The target was a DUF5615 domain-containing protein.

Target sequence: MFRFFSDECVNTDIVLGLRKAGVDVLTVREAGLTGTDDDAIFSFAAENKRILLSFDRGFGDIFRFNIRGSSGVIVVLVGQMRKSEIIKIILTFLGIVKTGAGLRGKLAILGKTRIRLINR

Starting binder sequence: QNEHEEEVTLEAFLNYVRELASKLIAKGKISKGKAKEIVKNLKKKYRKLAAEAKKKGMDPALEGSAALFPYVIQAVDWLKKQQ

Computed backbone of the complex, before any changes:
Amino acid sequence: MFRFFSDECVNTDIVLGLRKAGVDVLTVREAGLTGTDDDAIFSFAAENKRILLSFDRGFGDIFRFNIRGSSGVIVVLVGQMRKSEIIKIILTFLGIVKTGAGLRGKLAILGKTRIRLINR
Amino acid sequence: QNEHEEEVTLEAFLNYVRELASKLIAKGKISKGKAKEIVKNLKKKYRKLAAEAKKKGMDPALEGSAALFPYVIQAVDWLKKQQ
């Protein structure tokens, strides 16, 4: 089972697609954190043992965010990708890593042409 | 060794593809031969990507695996449509 905390940039269609595939997604809006800063968003995800899902490259800043102390961060470099393509990228990656334990304390950067996994 | 970047291995990619294919073979949706073809094609693509990385002075395994991801997505998408 994967447990996500999804920031504001991840639109509703993507959230619903992930839920349909069995991912436990909590959104920033549902948590009552709309409009809060990135530090609060990161802290909430880490404290609630949820993998932070975002399209904002800023969450990949390992010098600002204690990713090692979190349940993991996934940044998707969405660019010109369609919503269905984004869902496929995320779900394929989750199928490869198998469980949320594979992401604990790690940063995954998912792009159209490649993926990177960073463990600090 | 670079502690900042970890390889998602070729074997991790292939294990997921084989898992999906195995379920379809059990249901009679695809042949064992088709499943072997998909895996063979991914391995061939990996070898080309790794060789290209080596020519650029980069780590062949790390870069080959990182760049294989879109081809794994294509294979997984195809397999899921056979259900």
């Amino acid at each position: 089972m994967f447990r996500f905390f999804s920031d504001e940039c991840v639109n509703t269609d993507i959230v619903l697609g992930l839920r349909k595939a069995g991912v436990d997604v909590l959104t920033v809006r549902e948590a009552g954190l709309t409009g809060t800063d990135d530090d609060a968003i990161f802290s909430f995800a880490a404290e609630n043992k949820r993998i932070l899902l975002s399209f904002d490259r800023g969450f990949g800043d390992i010098f600002r965010f204690n990713i090692r102390g979190s349940s993991g961060v996934i940044v998707v470099l969405v660019g010109q990708m369609r919503k269905s393509e984004i869902i496929k990228i995320i779900l394929t990656f989750l199928g490869i890593v198998k469980t949320g334990a594979g992401l604990r304390g790690k940063l995954a950067i998912l792009g159209k042409t490649r993926i990177r996994l960073i463990n600090r | 060794q670079n502690e900042h970047e970890e390889e998602v291995t070729l074997e991790a990619f292939l294990n997921y593809v084989r898992e999906l294919a195995s379920k379809l073979i059990a249901k009679g949706k695809i042949s064992k031969g088709k499943a072997k073809e998909i895996v063979k094609n991914l391995k061939k693509k990996y070898r080309k990507l790794a060789a290209e990385a080596k020519k650029k002075g980069m780590d062949p395994a790390l870069e080959g695996s990182a760049a294989l991801f879109p081809y794994v997505i294509q294979a997984v998408d195809w397999l899921k449509k056979q259900q």

All structures and binding effects described here were computed, not measured.

In the first round, the binder's His4 was changed to Glu, and the variant was predicted to bind about as well as the starting design. This loop residue hydrogen-bonded to the target's Asn119 backbone to backbone, which either amino acid could do. The binder's Asn2 added a backbone hydrogen bond to target Arg120, to no evident benefit. Only improvements were carried forward, so the starting design remained the running best.

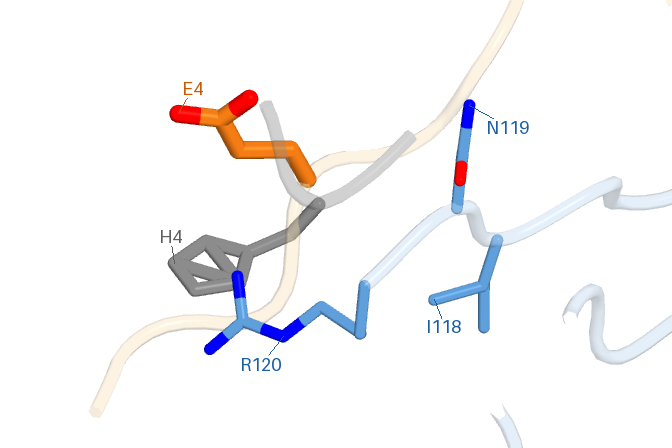
His4 to Glu, with the old side chain in gray, the new one in orange, and target Ile118, Asn119 and Arg120 in blue. Dashes in these pictures mark polar contacts in a single prediction; a bond that most other predictions lack is treated as absent in the text.

Given Glu5 to Gly, the binder was expected to bind much as before. Its loop gave up a salt bridge to target Arg116, and neighbouring His4 lost its backbone bond to target Asn119. Neither link seemed essential in this design.

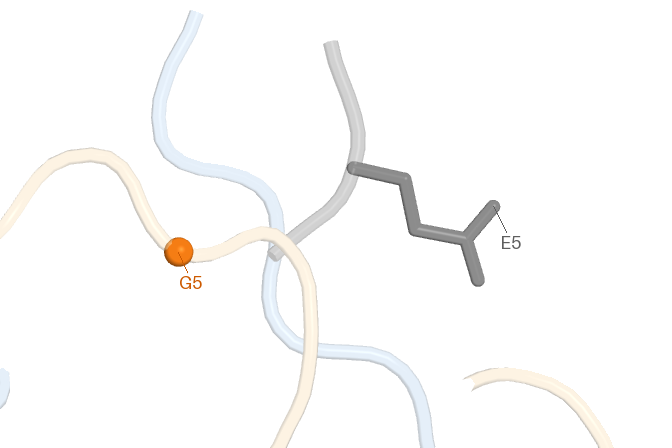
Glu5 to Gly, with the old binder laid onto the new pose and no target residue near enough to draw.

Modelling Glu63 to Tyr suggested essentially unchanged binding. The glutamate, on the binder's third helix, had formed a salt bridge with target Arg114, which the tyrosine only grazed. That charge pair probably contributed little, as often happens when water competes for both partners.

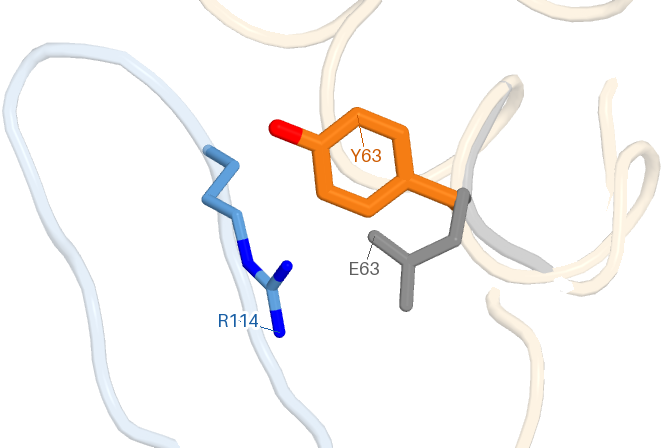
Glu63 to Tyr, shown with target Arg114.

The binder bearing Phe69 to Leu fell far below the running best in predicted binding. From the third helix, the phenylalanine had reached Ile89, Thr92, Phe93 and Ile96 on a target helix, as well as Arg114 and Ile115. Leucine met only target Thr113, Arg114 and Ile115, and the binder's Asp77 stopped resting against target Lys88. Hydrophobicity alone apparently could not replace the ring's reach.

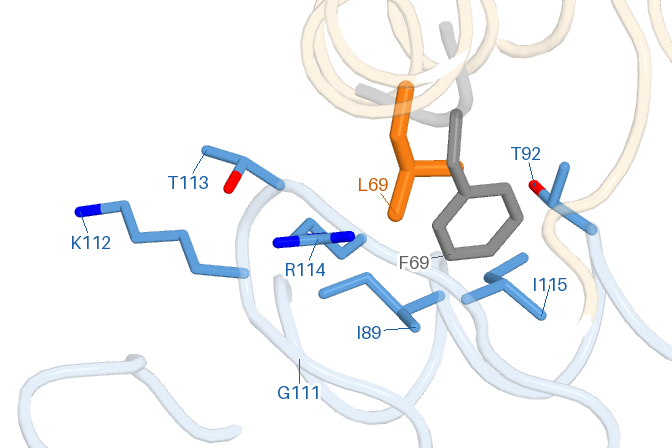
Phe69 to Leu, with target residues including Ile89, Thr92, Thr113, Arg114 and Ile115.

The Val72 to Gln variant, built from the same running best, was a far weaker binder in the prediction. Valine, also on the third helix, had only brushed target Thr92 and Ile96, and glutamine made no consistent contact. Elsewhere, binder Val8 shifted from target Leu117 to Phe93 and Ile96, binder Phe13 lost target Ile115, and binder Tyr16 lost target Thr92. A polar amide may have disturbed the hydrophobic packing that positioned these side chains.

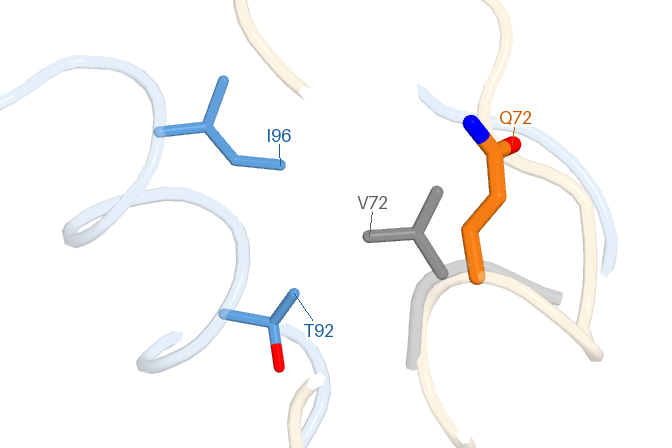
Val72 to Gln, shown with target Thr92 and Ile96.

With Phe69 to Tyr, the expected binding stayed about the same. The ring still lay against target Thr92, Phe93, Ile96, Arg114 and Ile115, and the tyrosine hydrogen-bonded to the backbone of Ile89 and Phe93. Set beside leucine, this pointed to the aromatic ring as the important feature, with the new bonds perhaps just repaying the cost of burying a hydroxyl.

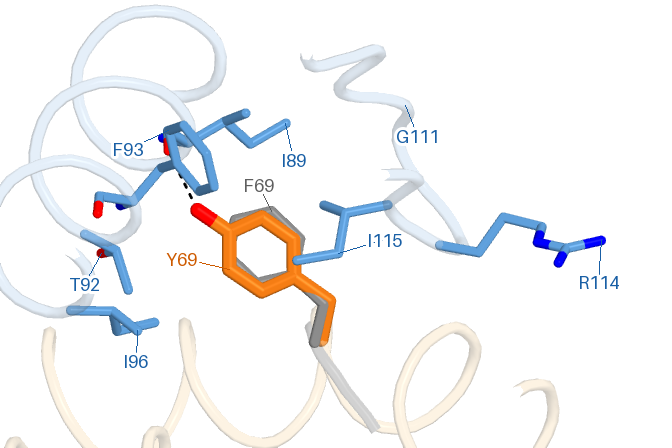
Phe69 to Tyr, with target residues including Ile89, Thr92, Phe93, Ile96 and Ile115.

The calculation for Glu19 to Tyr indicated no real change in binding. A salt bridge from the binder's first helix to target Lys98 disappeared, and the tyrosine found no lasting partner, so this charge pair also looked dispensable.

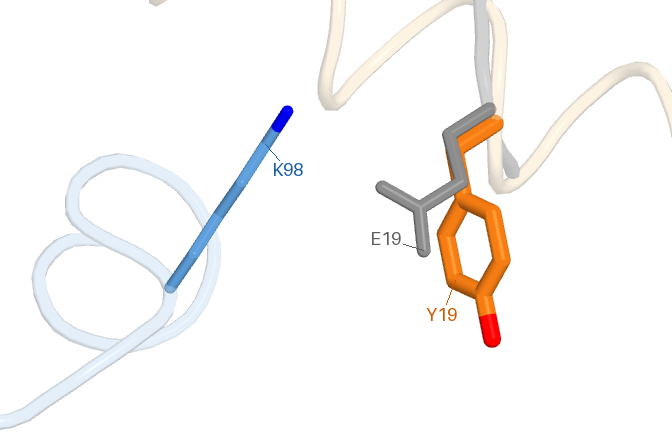
Glu19 to Tyr, shown with target Lys98.

The binder carrying Glu6 to Lys was predicted to perform like the running best. This loop position lost its salt bridge to target Lys106, its hydrogen bond to Asn119 and its packing against Leu117. The backbone bond to target Leu117 survived, which may explain why even a charge reversal was tolerated.

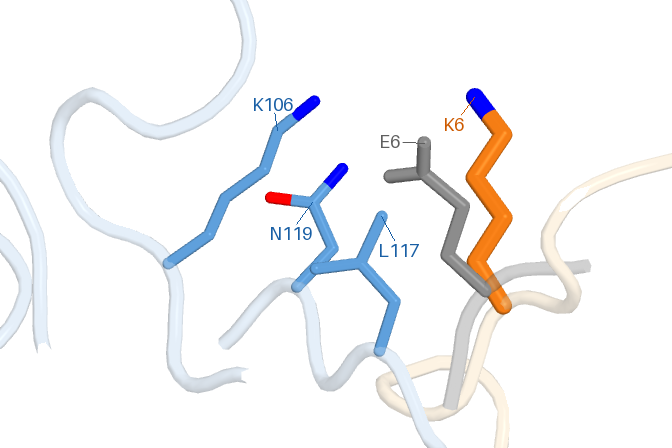
Glu6 to Lys, shown with target Lys106, Leu117 and Asn119.

The next round's variant, Ala66 to Arg, was computed to be neither stronger nor weaker. This third-helix residue kept its backbone bond to target Ile115 and now lay along Arg114, Ile115 and Arg116, while binder His4 lost its backbone bond to target Asn119. Repulsion from the target's arginines may have cancelled the extra packing.

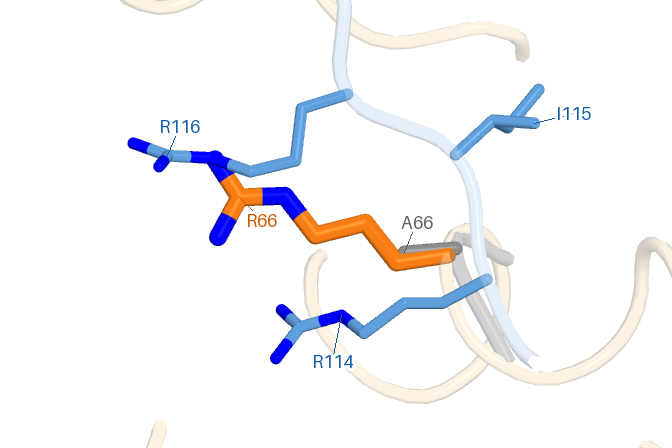
Ala66 to Arg, shown with target Arg114, Ile115 and Arg116.

Given Ala12 to Val, the binder was expected to bind worse. Both residues only skimmed target Ile96 from the first helix, but binder Tyr16, a turn away, lost contact with target Thr92. The branched valine may have crowded its neighbours or suited the helix less well than alanine.

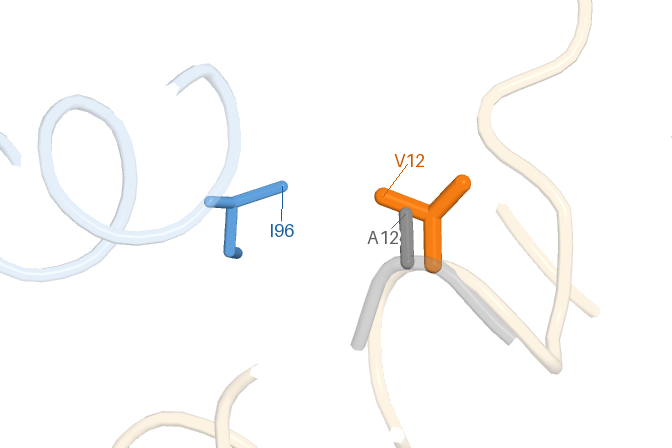
Ala12 to Val, shown with target Ile96.

Modelling His4 to Lys pointed to similar binding. The backbone bond to target Asn119 persisted, as it had with glutamate. Tolerance of either charge suggested that this position worked mainly through its main chain.

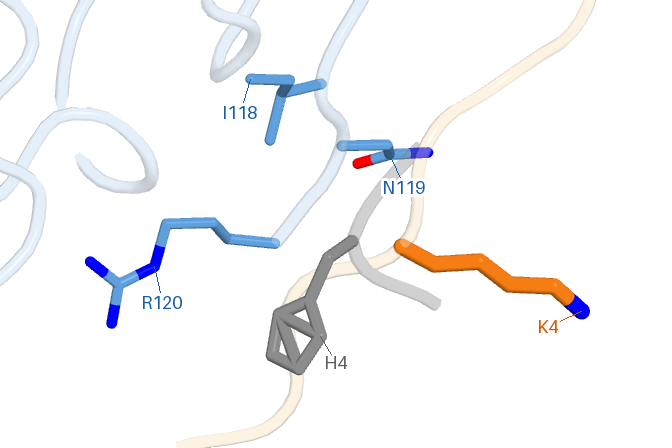
His4 to Lys, shown with target Ile118, Asn119 and Arg120.

The binder bearing Glu6 to Trp roughly matched the running best in the prediction. Tryptophan kept the backbone bond to target Leu117 and spread across Lys106, Leu117, Ile118 and Asn119. The glutamate's polar contacts were gone, however, and binder Val8 came away from target Ile115, so gains and losses may have balanced.

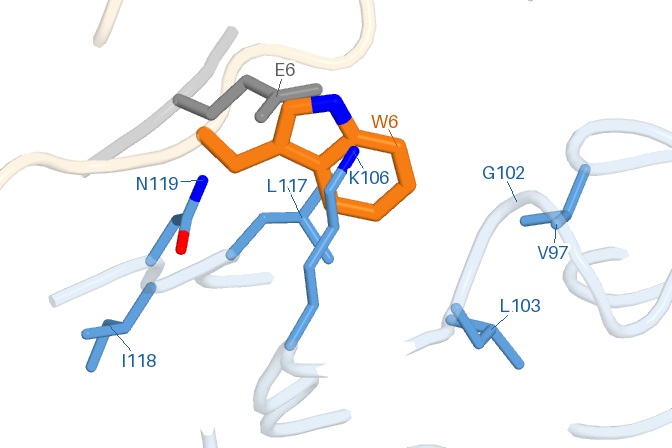
Glu6 to Trp, with target residues including Lys106, Leu117, Ile118 and Asn119.

The Glu3 to Tyr variant, still built from the starting design, was predicted to be the stronger binder. Glutamate had hardly engaged target Asn119 and Arg120. Tyrosine settled against both, reached target Ile62 and Ile118, and hydrogen-bonded to the backbone of target Arg68. In the same binder loop, Glu5 gained a salt bridge to target Arg114 and contact with Ile118. A ring that could cover the isoleucines while offering a polar tip plausibly anchored the loop. This variant became the running best.

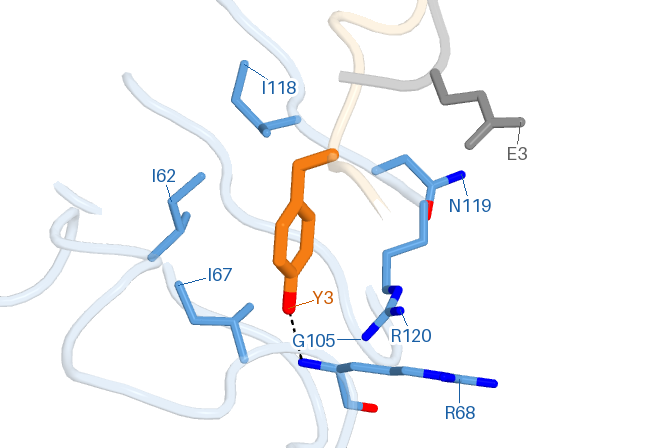
Glu3 to Tyr, with the old binder laid onto the new pose and target residues including Ile62, Arg68, Ile118, Asn119 and Arg120.

With Ile73 to Val added, the binder was expected to bind better still. The smaller residue on the third helix kept target Ile89 and Thr92 and also met Lys88, although binder Phe69 lost contact with target Arg114. Trimming a methyl group may have let the helices sit together more comfortably. The running best now carried both Tyr3 and Val73.

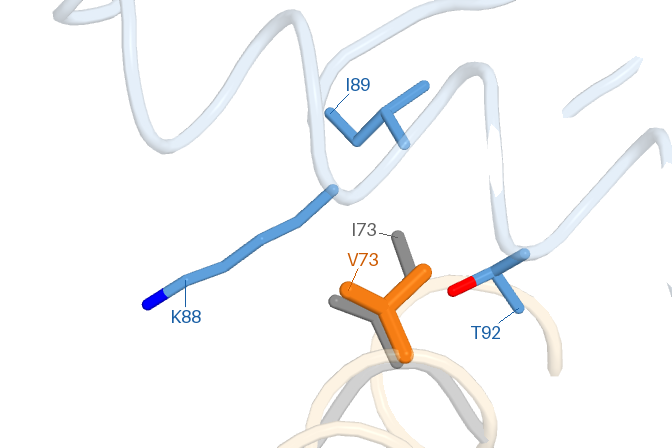
Ile73 to Val, shown with target Lys88, Ile89 and Thr92.

The calculation for His4 to Trp suggested unchanged binding. In this background, histidine already lay against target Asn119 and Arg120. Tryptophan did likewise and kept the backbone-to-backbone bond with Asn119, though it lost a further hydrogen bond to that residue. Again the side chain seemed to matter little.

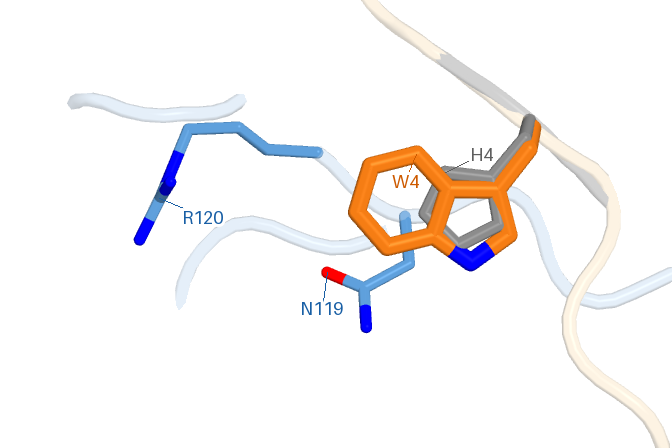
His4 to Trp, shown with target Asn119 and Arg120.

The binder carrying Gln1 to Met was computed to perform like the running best. Glutamine had no stable contact and methionine only grazed target Arg120, probably because the tip of the chain was too loosely held to contribute.

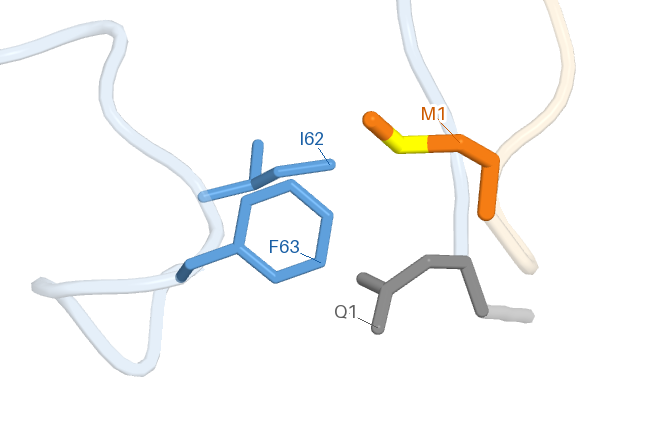
Gln1 to Met, shown with target Ile62 and Phe63.

The Asp77 to Tyr variant came out neither stronger nor weaker in the prediction. This third-helix position still leaned on target Lys88 but lost the salt bridge to it. Meanwhile, binder Lys81 no longer sat near that like charge, and binder Phe69 picked up target Thr92, which may have compensated.

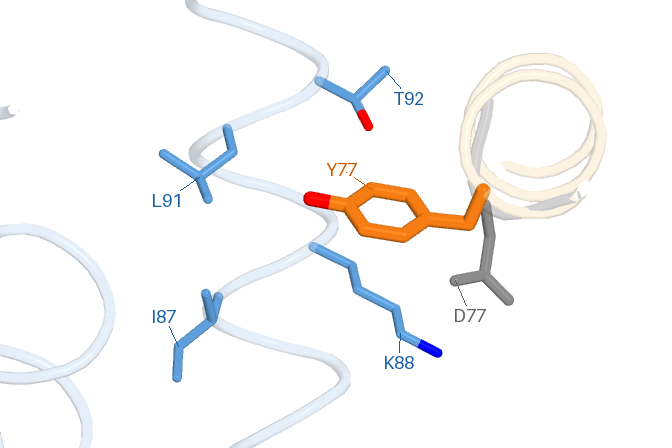
Asp77 to Tyr, shown with target Ile87, Lys88, Leu91 and Thr92.

Given Phe69 to Val, the binder was expected to bind far worse. Valine touched target Arg114 and Ile115 but, like leucine, failed to reach Ile89, Phe93 and Ile96. Binder Val8 also lost target Ile115, and binder Tyr3 lost its bond to target Arg68 and its contact with Asn119. Removing the ring appeared to unsettle the loop as well.

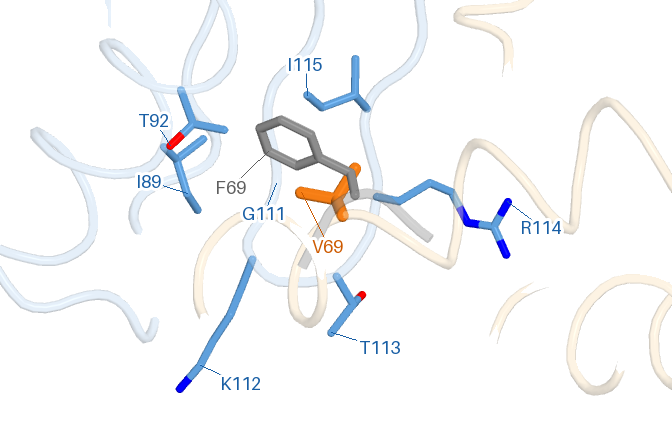
Phe69 to Val, with target residues including Ile89, Thr92, Arg114 and Ile115.

Modelling Glu5 to Lys suggested poorer binding. In the running best, glutamate formed salt bridges with target Arg114 and Arg116 and lay against Arg116 and Ile118. Lysine lost all this and put a positive charge beside Arg116, while binder Tyr3 again lost its links to target Arg68 and Asn119. Since glycine had been tolerated here, the likely cause was repulsion, or a larger role for Glu5 once Tyr3 was present.

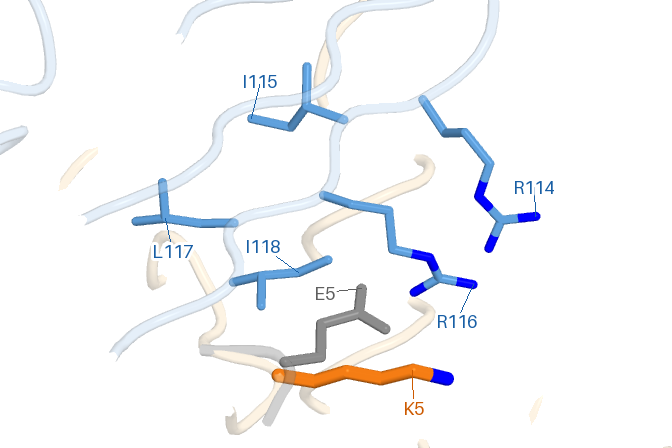
Glu5 to Lys, shown with target residues Arg114 through Ile118.

The best design overall carried two substitutions, Glu3 to Tyr and Ile73 to Val. It was predicted to bind far better than the start, with a confidently modelled interface.

Final binder sequence: QNYHEEEVTLEAFLNYVRELASKLIAKGKISKGKAKEIVKNLKKKYRKLAAEAKKKGMDPALEGSAALFPYVVQAVDWLKKQQ

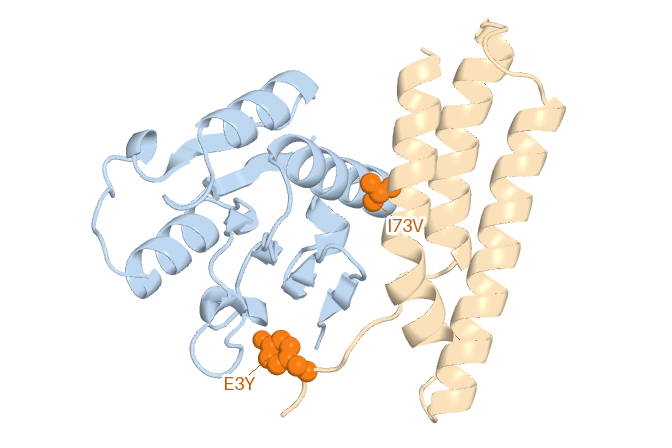
The whole final complex, with the target in pale blue, the binder in pale orange, and the binder's Tyr3 and Val73 side chains as orange spheres.

Above all, the predictions favored an aromatic ring, Phe or Tyr, at binder position 69, spanning the target's Ile89, Phe93, Ile96 and Ile115. Around it, the binder's Val8, Phe13 and Tyr16 supplied further hydrophobic contacts, though they were never varied, and Val suited position 73 better than Ile. In the binder's N-terminal loop, the predictions favored Tyr3 against target Ile62 and Ile118, and Glu over Lys at position 5, facing target Arg114 and Arg116. Binder positions 4, 6 and 66 bonded through their backbones and accepted every side chain tried, while the salt bridges from positions 6, 19, 63 and 77 were individually dispensable. The substitutions to avoid were a smaller aliphatic residue at 69, a positive charge at 5, and a polar Gln at 72 or a bulkier Val at 12, two positions that mattered despite scarcely meeting the target.